# Mutating an antibody against a MoaD/ThiS family protein

The target, a MoaD/ThiS family protein from Saprospiraceae: MITIFIPTPLRRFTSDKSSVIVAARNVTEAIRQLITSHPSLSPYIYDESELIRKHVRIYLGEEDIREKQGTDTLLKDGDELSIIPAIAGGSGLVN

The starting antibody Fv: VH: QVHLEESGGGLVKPGGSLRLSCVASGFTFSKYTMSWIRQAPGKGLEWLSYIGKTDSDVSNADSMKGRFTISRDNARSSLYLQVHSLRVEDTAVYYCARLTYDKVDWVAVIDHWGQGTLVTVSS VL: QSALTQPPSASGTPGQRVTISCSGSSSNIEVLGAHWYQQLPGTAPKLLIYSNNKRPSGVPDRFSGSRSGTSASLAISGLRSEDEADYYCAAFDIDVSGTVFGTGTKVTVL

Structure prediction before any mutation:
């Protein structure tokens, strides 16, 4: 089982939940299961070709999946994904 | 202390070209998405481009229309904007900016700006 | 490219409360929220409010922000002469794949 953390601006599409649990073997499947359960997220995650939007960032734990195998990155039970619905950079704002 | 220093502005004739530079210090430059924003004299702010950690991760505003190219050199902690086929309406202060996100709030935002470099396009 | 709409000016006397509206859309403010920048005369913009209502370190609590639907609002309470500046809202727009800025509001302290 995989935990997907939902960014604050998108929680209105997940019944105000901060996370969603899905069964998935890789990042592609995890996002597909998320959208299947919460279809109103689709325009904010996928482009018109049903590919993950270029400016959506996905982290496995603390690591950007682009530094791993991208959406093919394998997942194991207890893994945690974070979705950033805008272009993300380094670590957070000062205080 | 985060610092961004733009350079390379100046007076240029219509049709001309310039290369704007921004040198960053006080943070690990290679880990941050960077941006160029411009402001025509007496006018508002206009976003031009974002560049992620590498040159292949770029988003451009329509106003760039293939005349401007963003790039970065992580070894030199430097951001670049190559501007071509300049027009009078490109006259503006060009700002270098850093994007960051708050992991707690999952917000990505421009948090630091340089002082800007002035480009004047005039006959 | 769309801009967020702001009133061109706002004014108040010292101590008063001034509010600035920012009108956006379902592709920007409604989705990812609004940010606010202060630009003092002759200076670069500075981040004032992010994620609708959050203040970076060093920004006084007399600056506050809110969002309702596709619109955002900045409030300046206890107005001071040093608050005289241009104020811009901003939001990431998922269709532009970039930031859109508001048209700007000049705040004058009378």
């Amino acid at each position: 089982m995989i935990t997907i953390f939902i960014p604050t601006p998108l929680r209105r599409f997940t019944s105000d939940k901060s996370s969603v649990i899905v069964a998935a073997r890789n990042v592609t499947e995890a996002i597909r299961q998320l959208i299947t359960s919460h279809p109103s997220l689709s325009p904010y995650i996928y482009d018109e070709s049903e590919l993950i939007r270029k400016h959506v960032r996905i982290y496995l734990g603390e690591e950007d999946i682009r530094e791993k195998q991208g959406t093919d990155t394998l997942l194991k039970d207890g893994d945690e994904l974070s979705i950033i619905p805008a272009i993300a950079g380094g670590s957070g704002l000062v205080n | 202390q985060v610092h961004l220093e733009e350079s390379g502005g100046g007076l240029v004739k219509p049709g001309g070209s310039l290369r704007l530079s921004c040198v960053a210090s006080g943070f690990t430059f290679s880990k941050y998405t960077m941006s160029w924003i411009r402001q025509a004299p007496g006018k508002g702010l206009e976003w031009l481009s974002y560049i992620g950690k590498t040159d292949s991760d770029v988003s451009n505003a329509d106003s760039m229309k293939g005349r401007f190219t963003i790039s970065r050199d992580n070894a030199r902690s430097s951001l670049y904007l190559q501007v071509h086929s300049l027009r009078v309406e490109d006259t503006a202060v060009y700002y270098c900016a850093r994007l960051t996100y708050d992991k707690v709030d999952w917000v990505a935002v421009i948090d630091h700006w340089g002082q800007g470099t002035l480009v004047t396009v005039s006959s | 490219q769309s801009a967020l709409t702001q009133p061109p000016s706002a004014s108040g006397t010292p101590g008063q409360r001034v509010t600035i509206s920012c009108s956006g859309s379902s592709s920007n403010i409604e989705v990812l929220g609004a940010h606010w920048y202060q630009q003092l005369p002759g200076t670069a913009p500075k981040l004032l409010i992010y994620s609708n209502n959050k203040r970076p370190s060093g920004v006084p609590d007399r600056f506050s922000g809110s969002r309702s639907g596709t619109s955002a609002s900045l409030a300046i309470s206890g107005l001071r002469s040093e608050d005289e500046a241009d104020y811009y809202c901003a939001a990431f727009d998922i269709d532009v794949s970039g930031t859109v800025f508001g048209t700007g509001t000049k705040v004058t302290v009378l």

The site runs from the target's Pro7 to Arg12, across Tyr44 and a charged patch between Arg53 and Glu67, to a glycine-rich tail beyond Ile87. Antibody residues are marked HC (heavy chain) or LC (light chain) and numbered sequentially along each; unmarked residues are the target's.

Every structure and binding outcome here comes from computer modeling, not measurement. Each trial is compared with the baseline, the best design so far.

## Trial 1: HC D57L

With HC D57L, predicted binding deteriorates sharply. HC Asp57, in CDR-H2, forms salt bridges with Arg57 and Arg66. Leucine is similar in size but cannot balance their charge, and the variant finds no reliable docking position.

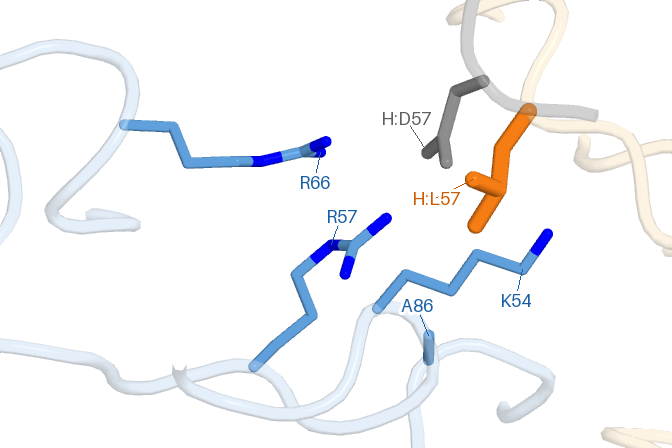
HC D57L near Lys54, Arg57, Arg66 and Ala86, with the old side chain gray, the new one orange and target residues blue. In every panel, a dashed line is a polar contact in that particular model; a bond that most other predictions lack is treated as absent in the text.

## Trial 2: HC D57S

The binder is changed by HC D57S, and a large predicted impairment follows. Again the model cannot place the antibody with confidence. Serine can hydrogen-bond, so the arginines seem to need a negative charge rather than just a polar partner.

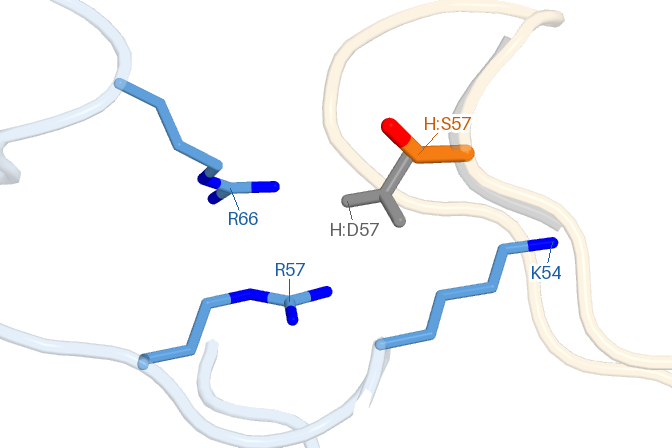
HC D57S laid onto the earlier design's pose, with Lys54, Arg57 and Arg66.

## Trial 3: HC K53M

Where HC K53M is made, predicted affinity is roughly preserved. This CDR-H2 position gives up its salt bridge with Glu67, and methionine only grazes Asp64. Meanwhile HC Thr100 and HC Tyr101 gain contacts with the tail. Either these compensate or the bridge is worth little. The baseline stays.

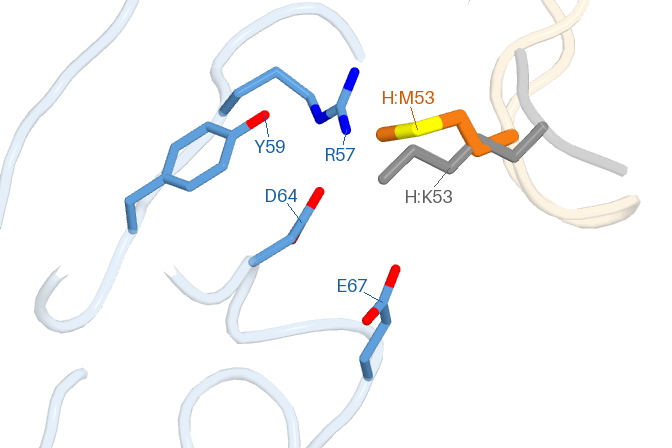
HC K53M with Arg57, Tyr59, Asp64 and Glu67.

## Trial 4: HC S59K and LC L32F

With HC S59K and LC L32F, modeled binding deteriorates. HC Ser59 in CDR-H2 brushes Ile87, while lysine finds no lasting partner. In CDR-L1, LC Leu32 rests on Pro9 and Pro85, but phenylalanine keeps only Pro9. HC Trp106 picks up Pro85, and packing on Ala86 and Ile87 thins. The ring may fit poorly, though either mutation could be responsible.

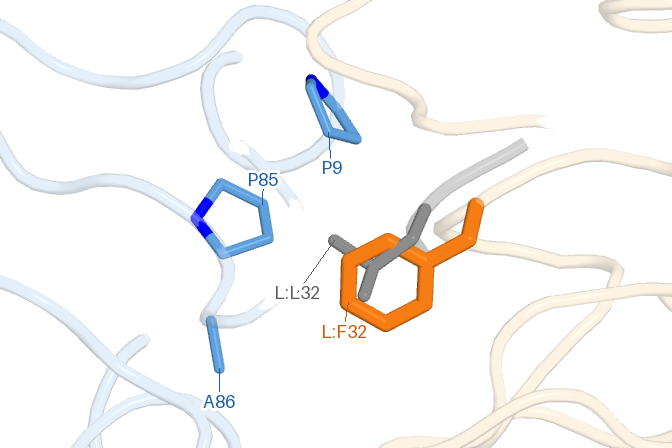
LC L32F with Pro9, Pro85 and Ala86.

## Trial 5: HC Y101H

HC Y101H has essentially no net effect on predicted binding. In CDR-H3, tyrosine lies against Ile84, Ala88 and Gly90, with a backbone hydrogen bond to Gly92. The smaller histidine instead touches Gly89 and hydrogen-bonds to the backbone of Gly89 and Gly90. Polar contacts appear to offset lost packing, and tyrosine stays.

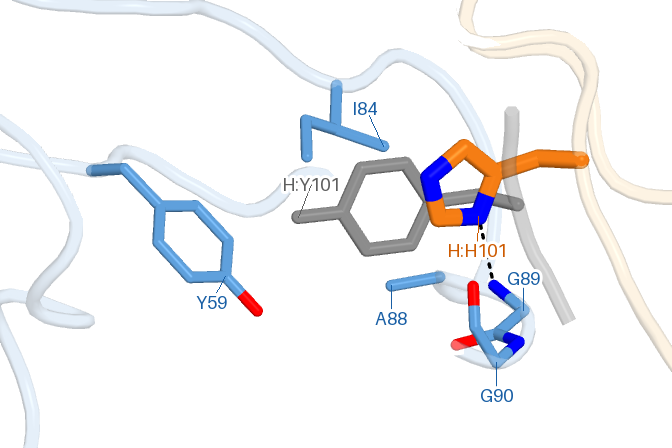
HC Y101H with Tyr59, Ile84, Ala88, Gly89 and Gly90.

## Trial 6: HC D57A and LC S57P

Where HC D57A and LC S57P are made, computed affinity falls steeply. No dependable complex emerges. LC Ser57, in CDR-L2, only skims Val94 and Asn95, whereas alanine removes the carboxylate facing Arg57 and Arg66. The earlier trials make that loss the likelier cause, although proline may contribute.

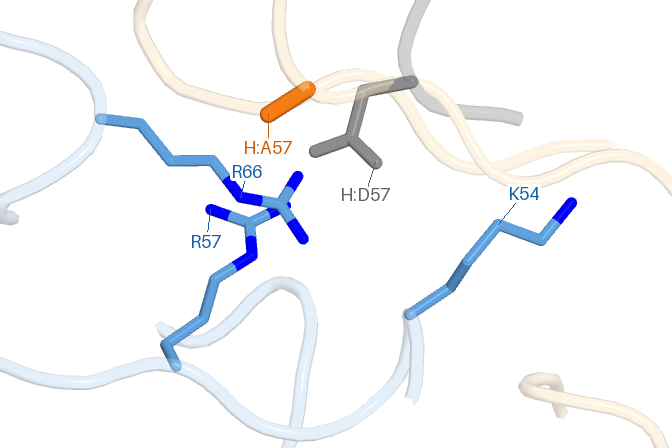
HC D57A with Lys54, Arg57 and Arg66.

## Trial 7: HC A108L

With HC A108L, predicted binding deteriorates. HC Ala108, in CDR-H3, lightly touches Ala86, Ile87 and Ala88. Leucine leaves the docking uncertain, so its contacts cannot be read, but there may be too little room for it.

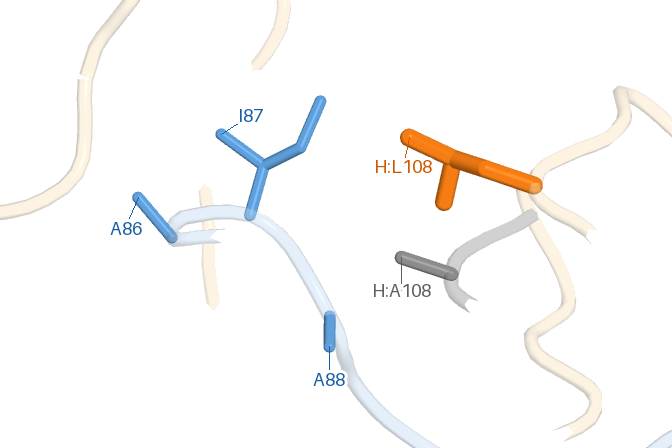
HC A108L with Ala86, Ile87 and Ala88.

## Trial 8: LC E30D

LC E30D brings a predicted enhancement in binding. This CDR-L1 residue keeps its backbone hydrogen bond to Arg12 and adds a salt bridge with it. Aspartate is one carbon shorter than glutamate, which apparently positions the same charge better. This becomes the baseline.

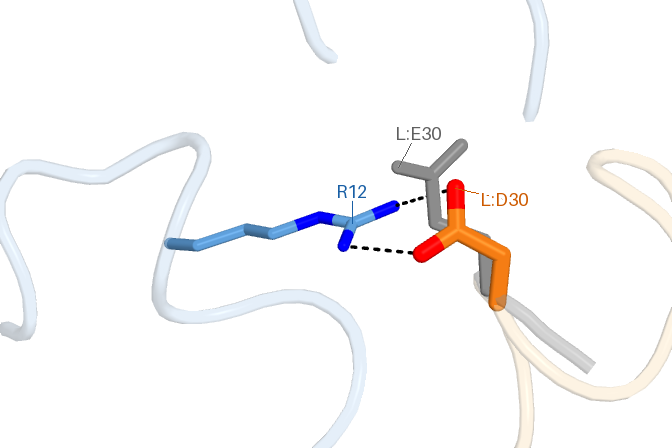
LC E30D with Arg12.

## Trial 9: HC T33R

Where HC T33R is made, expected affinity drops sharply. In the new baseline, HC Thr33 of CDR-H1 packs against Ile87 and Ala88 and hydrogen-bonds to the backbone of Ile87 and Gly89. Arginine keeps the packing but loses those bonds, and HC Tyr32 and HC Leu99 also lose contacts with the tail. A long, charged side chain probably disrupts this close fit.

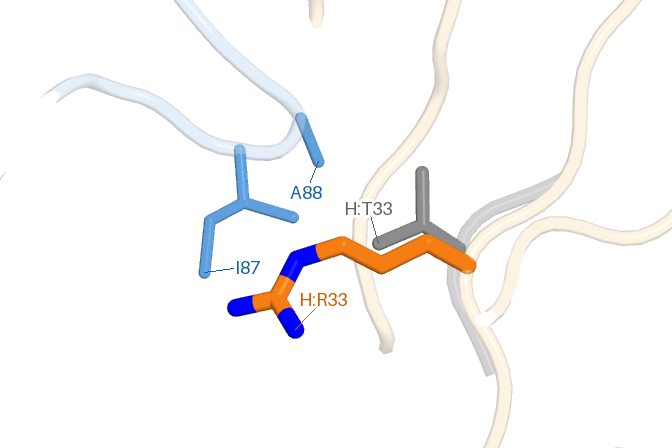
HC T33R with Ile87 and Ala88, the old binder laid onto the new pose.

## Trial 10: HC K103V and LC S57D

With HC K103V and LC S57D, computed binding deteriorates. In CDR-H3, valine trades the lysine's salt bridge with Glu62 and contact with Ser91 for packing on Leu93 and Val94. LC Asp57 loses serine's faint touch on Val94. The missing bridge is a plausible cost, but the mutations are not tested separately.

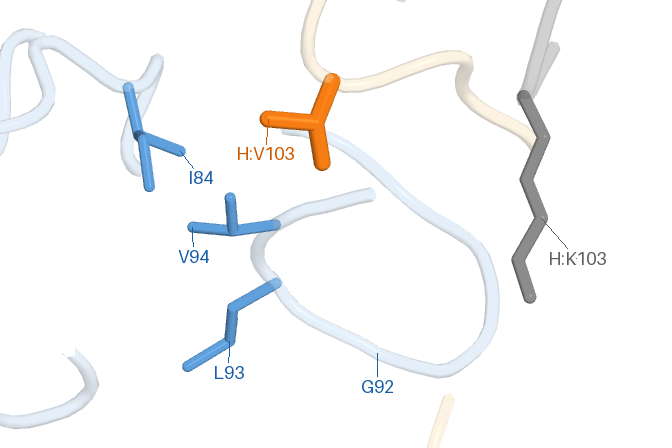
HC K103V with Ile84, Gly92, Leu93 and Val94, the old binder laid onto the new pose.

## Trial 11: HC Y101H and LC S57A

Combining HC Y101H with LC S57A leaves predicted binding about level. Histidine again settles on Gly89, replacing tyrosine's broader contact with Ile84, Ala88, Gly90 and Ser91, while LC Ala57 makes no consistent contact. Nearby hydrogen bonds rearrange, suggesting that the tail can be held in several comparable ways. Neither mutation is kept.

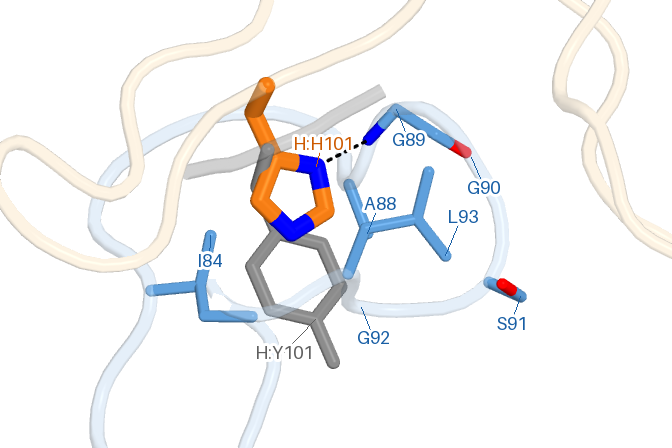
HC Y101H with Ile84 and the stretch from Ala88 to Leu93.

## Trial 12: HC K31R and HC W106F

Where HC K31R and HC W106F are made, modeled affinity holds about steady. HC position 31, in CDR-H1, bonds to Gly90 through its backbone, which arginine does equally well. In CDR-H3, phenylalanine loses tryptophan's contact with Ser82 but still covers Pro7 and Ile84, so a smaller ring seems sufficient. The baseline stays.

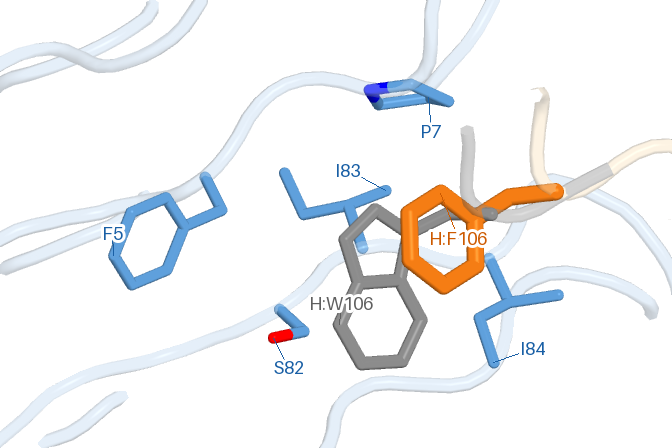
HC W106F with Phe5, Pro7, Ser82, Ile83 and Ile84.

## Trial 13: LC V31W

With LC V31W, predicted binding deteriorates. LC Val31, in CDR-L1, sits against Tyr44, and tryptophan reaches Leu10 as well. However, HC Val107 loses Pro9 and LC Phe92 loses Ala86. The bulky ring may gain its contact by shifting the surrounding interface.

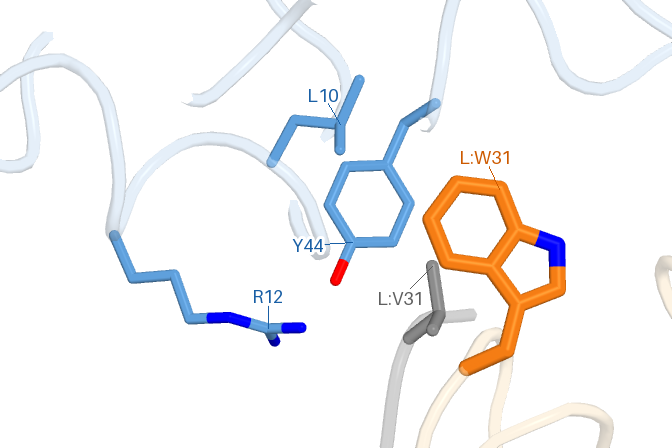
LC V31W with Leu10, Arg12 and Tyr44.

## Trial 14: HC Y101V and LC R55K

The pair HC Y101V and LC R55K makes little net difference to predicted binding. Valine retains Ile84 and Ala88 while giving up tyrosine's contacts with Gly90 and Ser91. In CDR-L2, lysine loses arginine's glancing contact with Asn95. HC position 101 apparently does not need a ring, but neither mutation is kept.

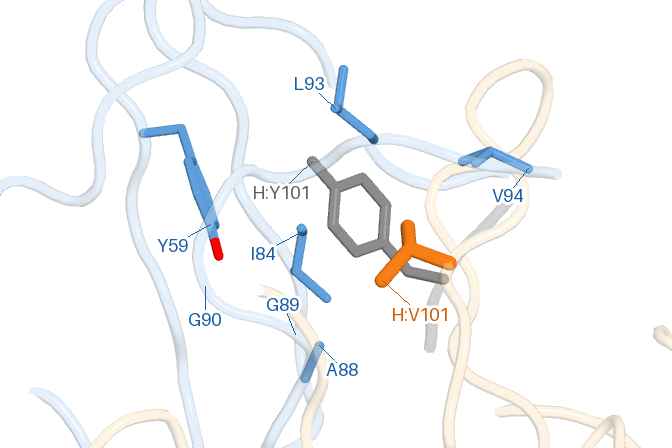
HC Y101V with Tyr59, Ile84, Ala88, Gly89, Gly90, Leu93 and Val94.

## Trial 15: HC D105T

Where HC D105T is made, predicted affinity climbs. HC Asp105, in CDR-H3, touches and hydrogen-bonds to Thr8, whereas threonine packs against Pro9. HC Tyr101 also leaves Ile84 for Gly92 and Leu93. A neutral side chain with a methyl group may suit the proline surface well enough to outweigh the lost bonds. This becomes the baseline.

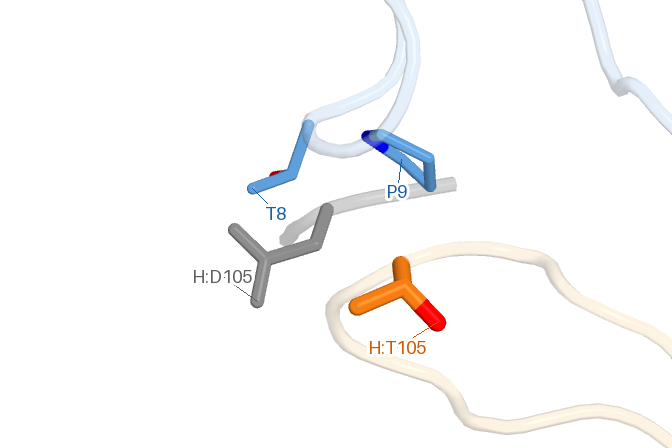
HC D105T with Thr8 and Pro9.

## Trial 16: HC S59I and HC V104E

With HC S59I and HC V104E, predicted binding improves greatly. HC Ser59 hardly reaches Lys54, but isoleucine packs against both Lys54 and His55, plausibly using the lysine's hydrocarbon stem and the histidine ring. HC position 104, in CDR-H3, only grazes Thr8 before and after. The contacts point toward isoleucine, though no variant isolates its contribution. Both mutations are carried forward.

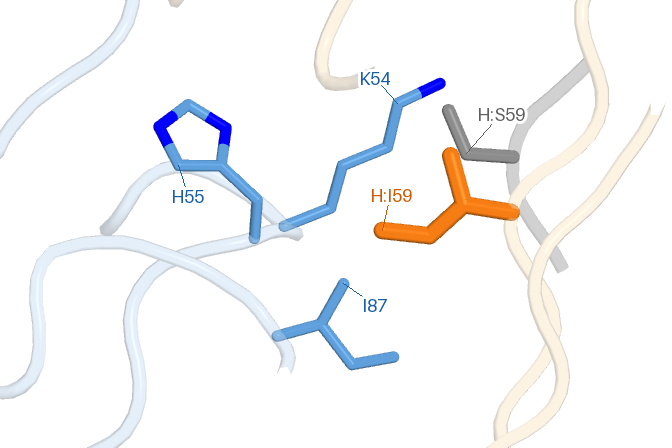
HC S59I with Lys54, His55 and Ile87.

## The resulting design

The best design combines LC E30D, HC D105T, HC S59I and HC V104E. It is predicted to bind far better than the start, with a confidently modeled interface.

Its sequence: VH: QVHLEESGGGLVKPGGSLRLSCVASGFTFSKYTMSWIRQAPGKGLEWLSYIGKTDSDVINADSMKGRFTISRDNARSSLYLQVHSLRVEDTAVYYCARLTYDKETWVAVIDHWGQGTLVTVSS VL: QSALTQPPSASGTPGQRVTISCSGSSSNIDVLGAHWYQQLPGTAPKLLIYSNNKRPSGVPDRFSGSRSGTSASLAISGLRSEDEADYYCAAFDIDVSGTVFGTGTKVTVL

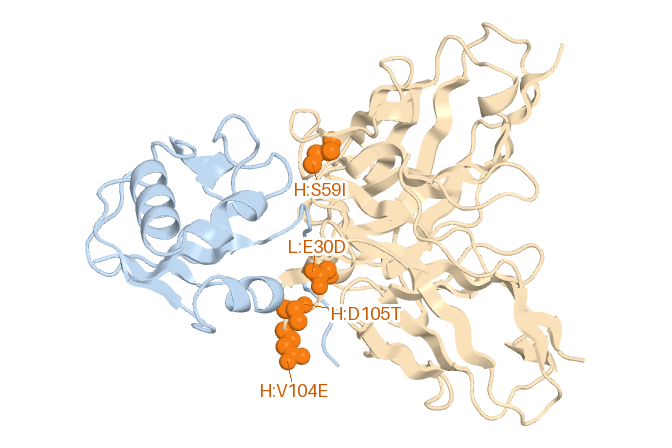
The whole final complex, with the target pale blue, the binder pale orange and side chains that differ from the start as orange spheres.

## What this target wants

The predictions favor well-placed acids opposite the target's arginines: HC Asp57 for Arg57 and Arg66, and LC Asp30 for Arg12. In the final model, LC Asp95 also pairs with Arg53, though it is never varied.

Elsewhere they favor compact, uncharged side chains. HC Thr33 meets Ile87, flanked by HC Tyr50 and HC Leu99. HC Thr105 and LC Leu32 cover Pro9, and LC Val31 meets Tyr44. HC Ile59 joins LC Phe92, LC Ile94 and LC Ser97 around His55, although its benefit is seen only together with HC Glu104. An aromatic ring at HC position 106 covers Pro7 and Ile84, while HC positions 53 and 101 tolerate some variety.

The predictions argue against neutralizing HC Asp57, putting arginine at HC position 33, or adding bulk at HC position 108 or LC position 31. Less certainly, since the evidence comes from paired mutations, they favor keeping HC Lys103 and LC Leu32.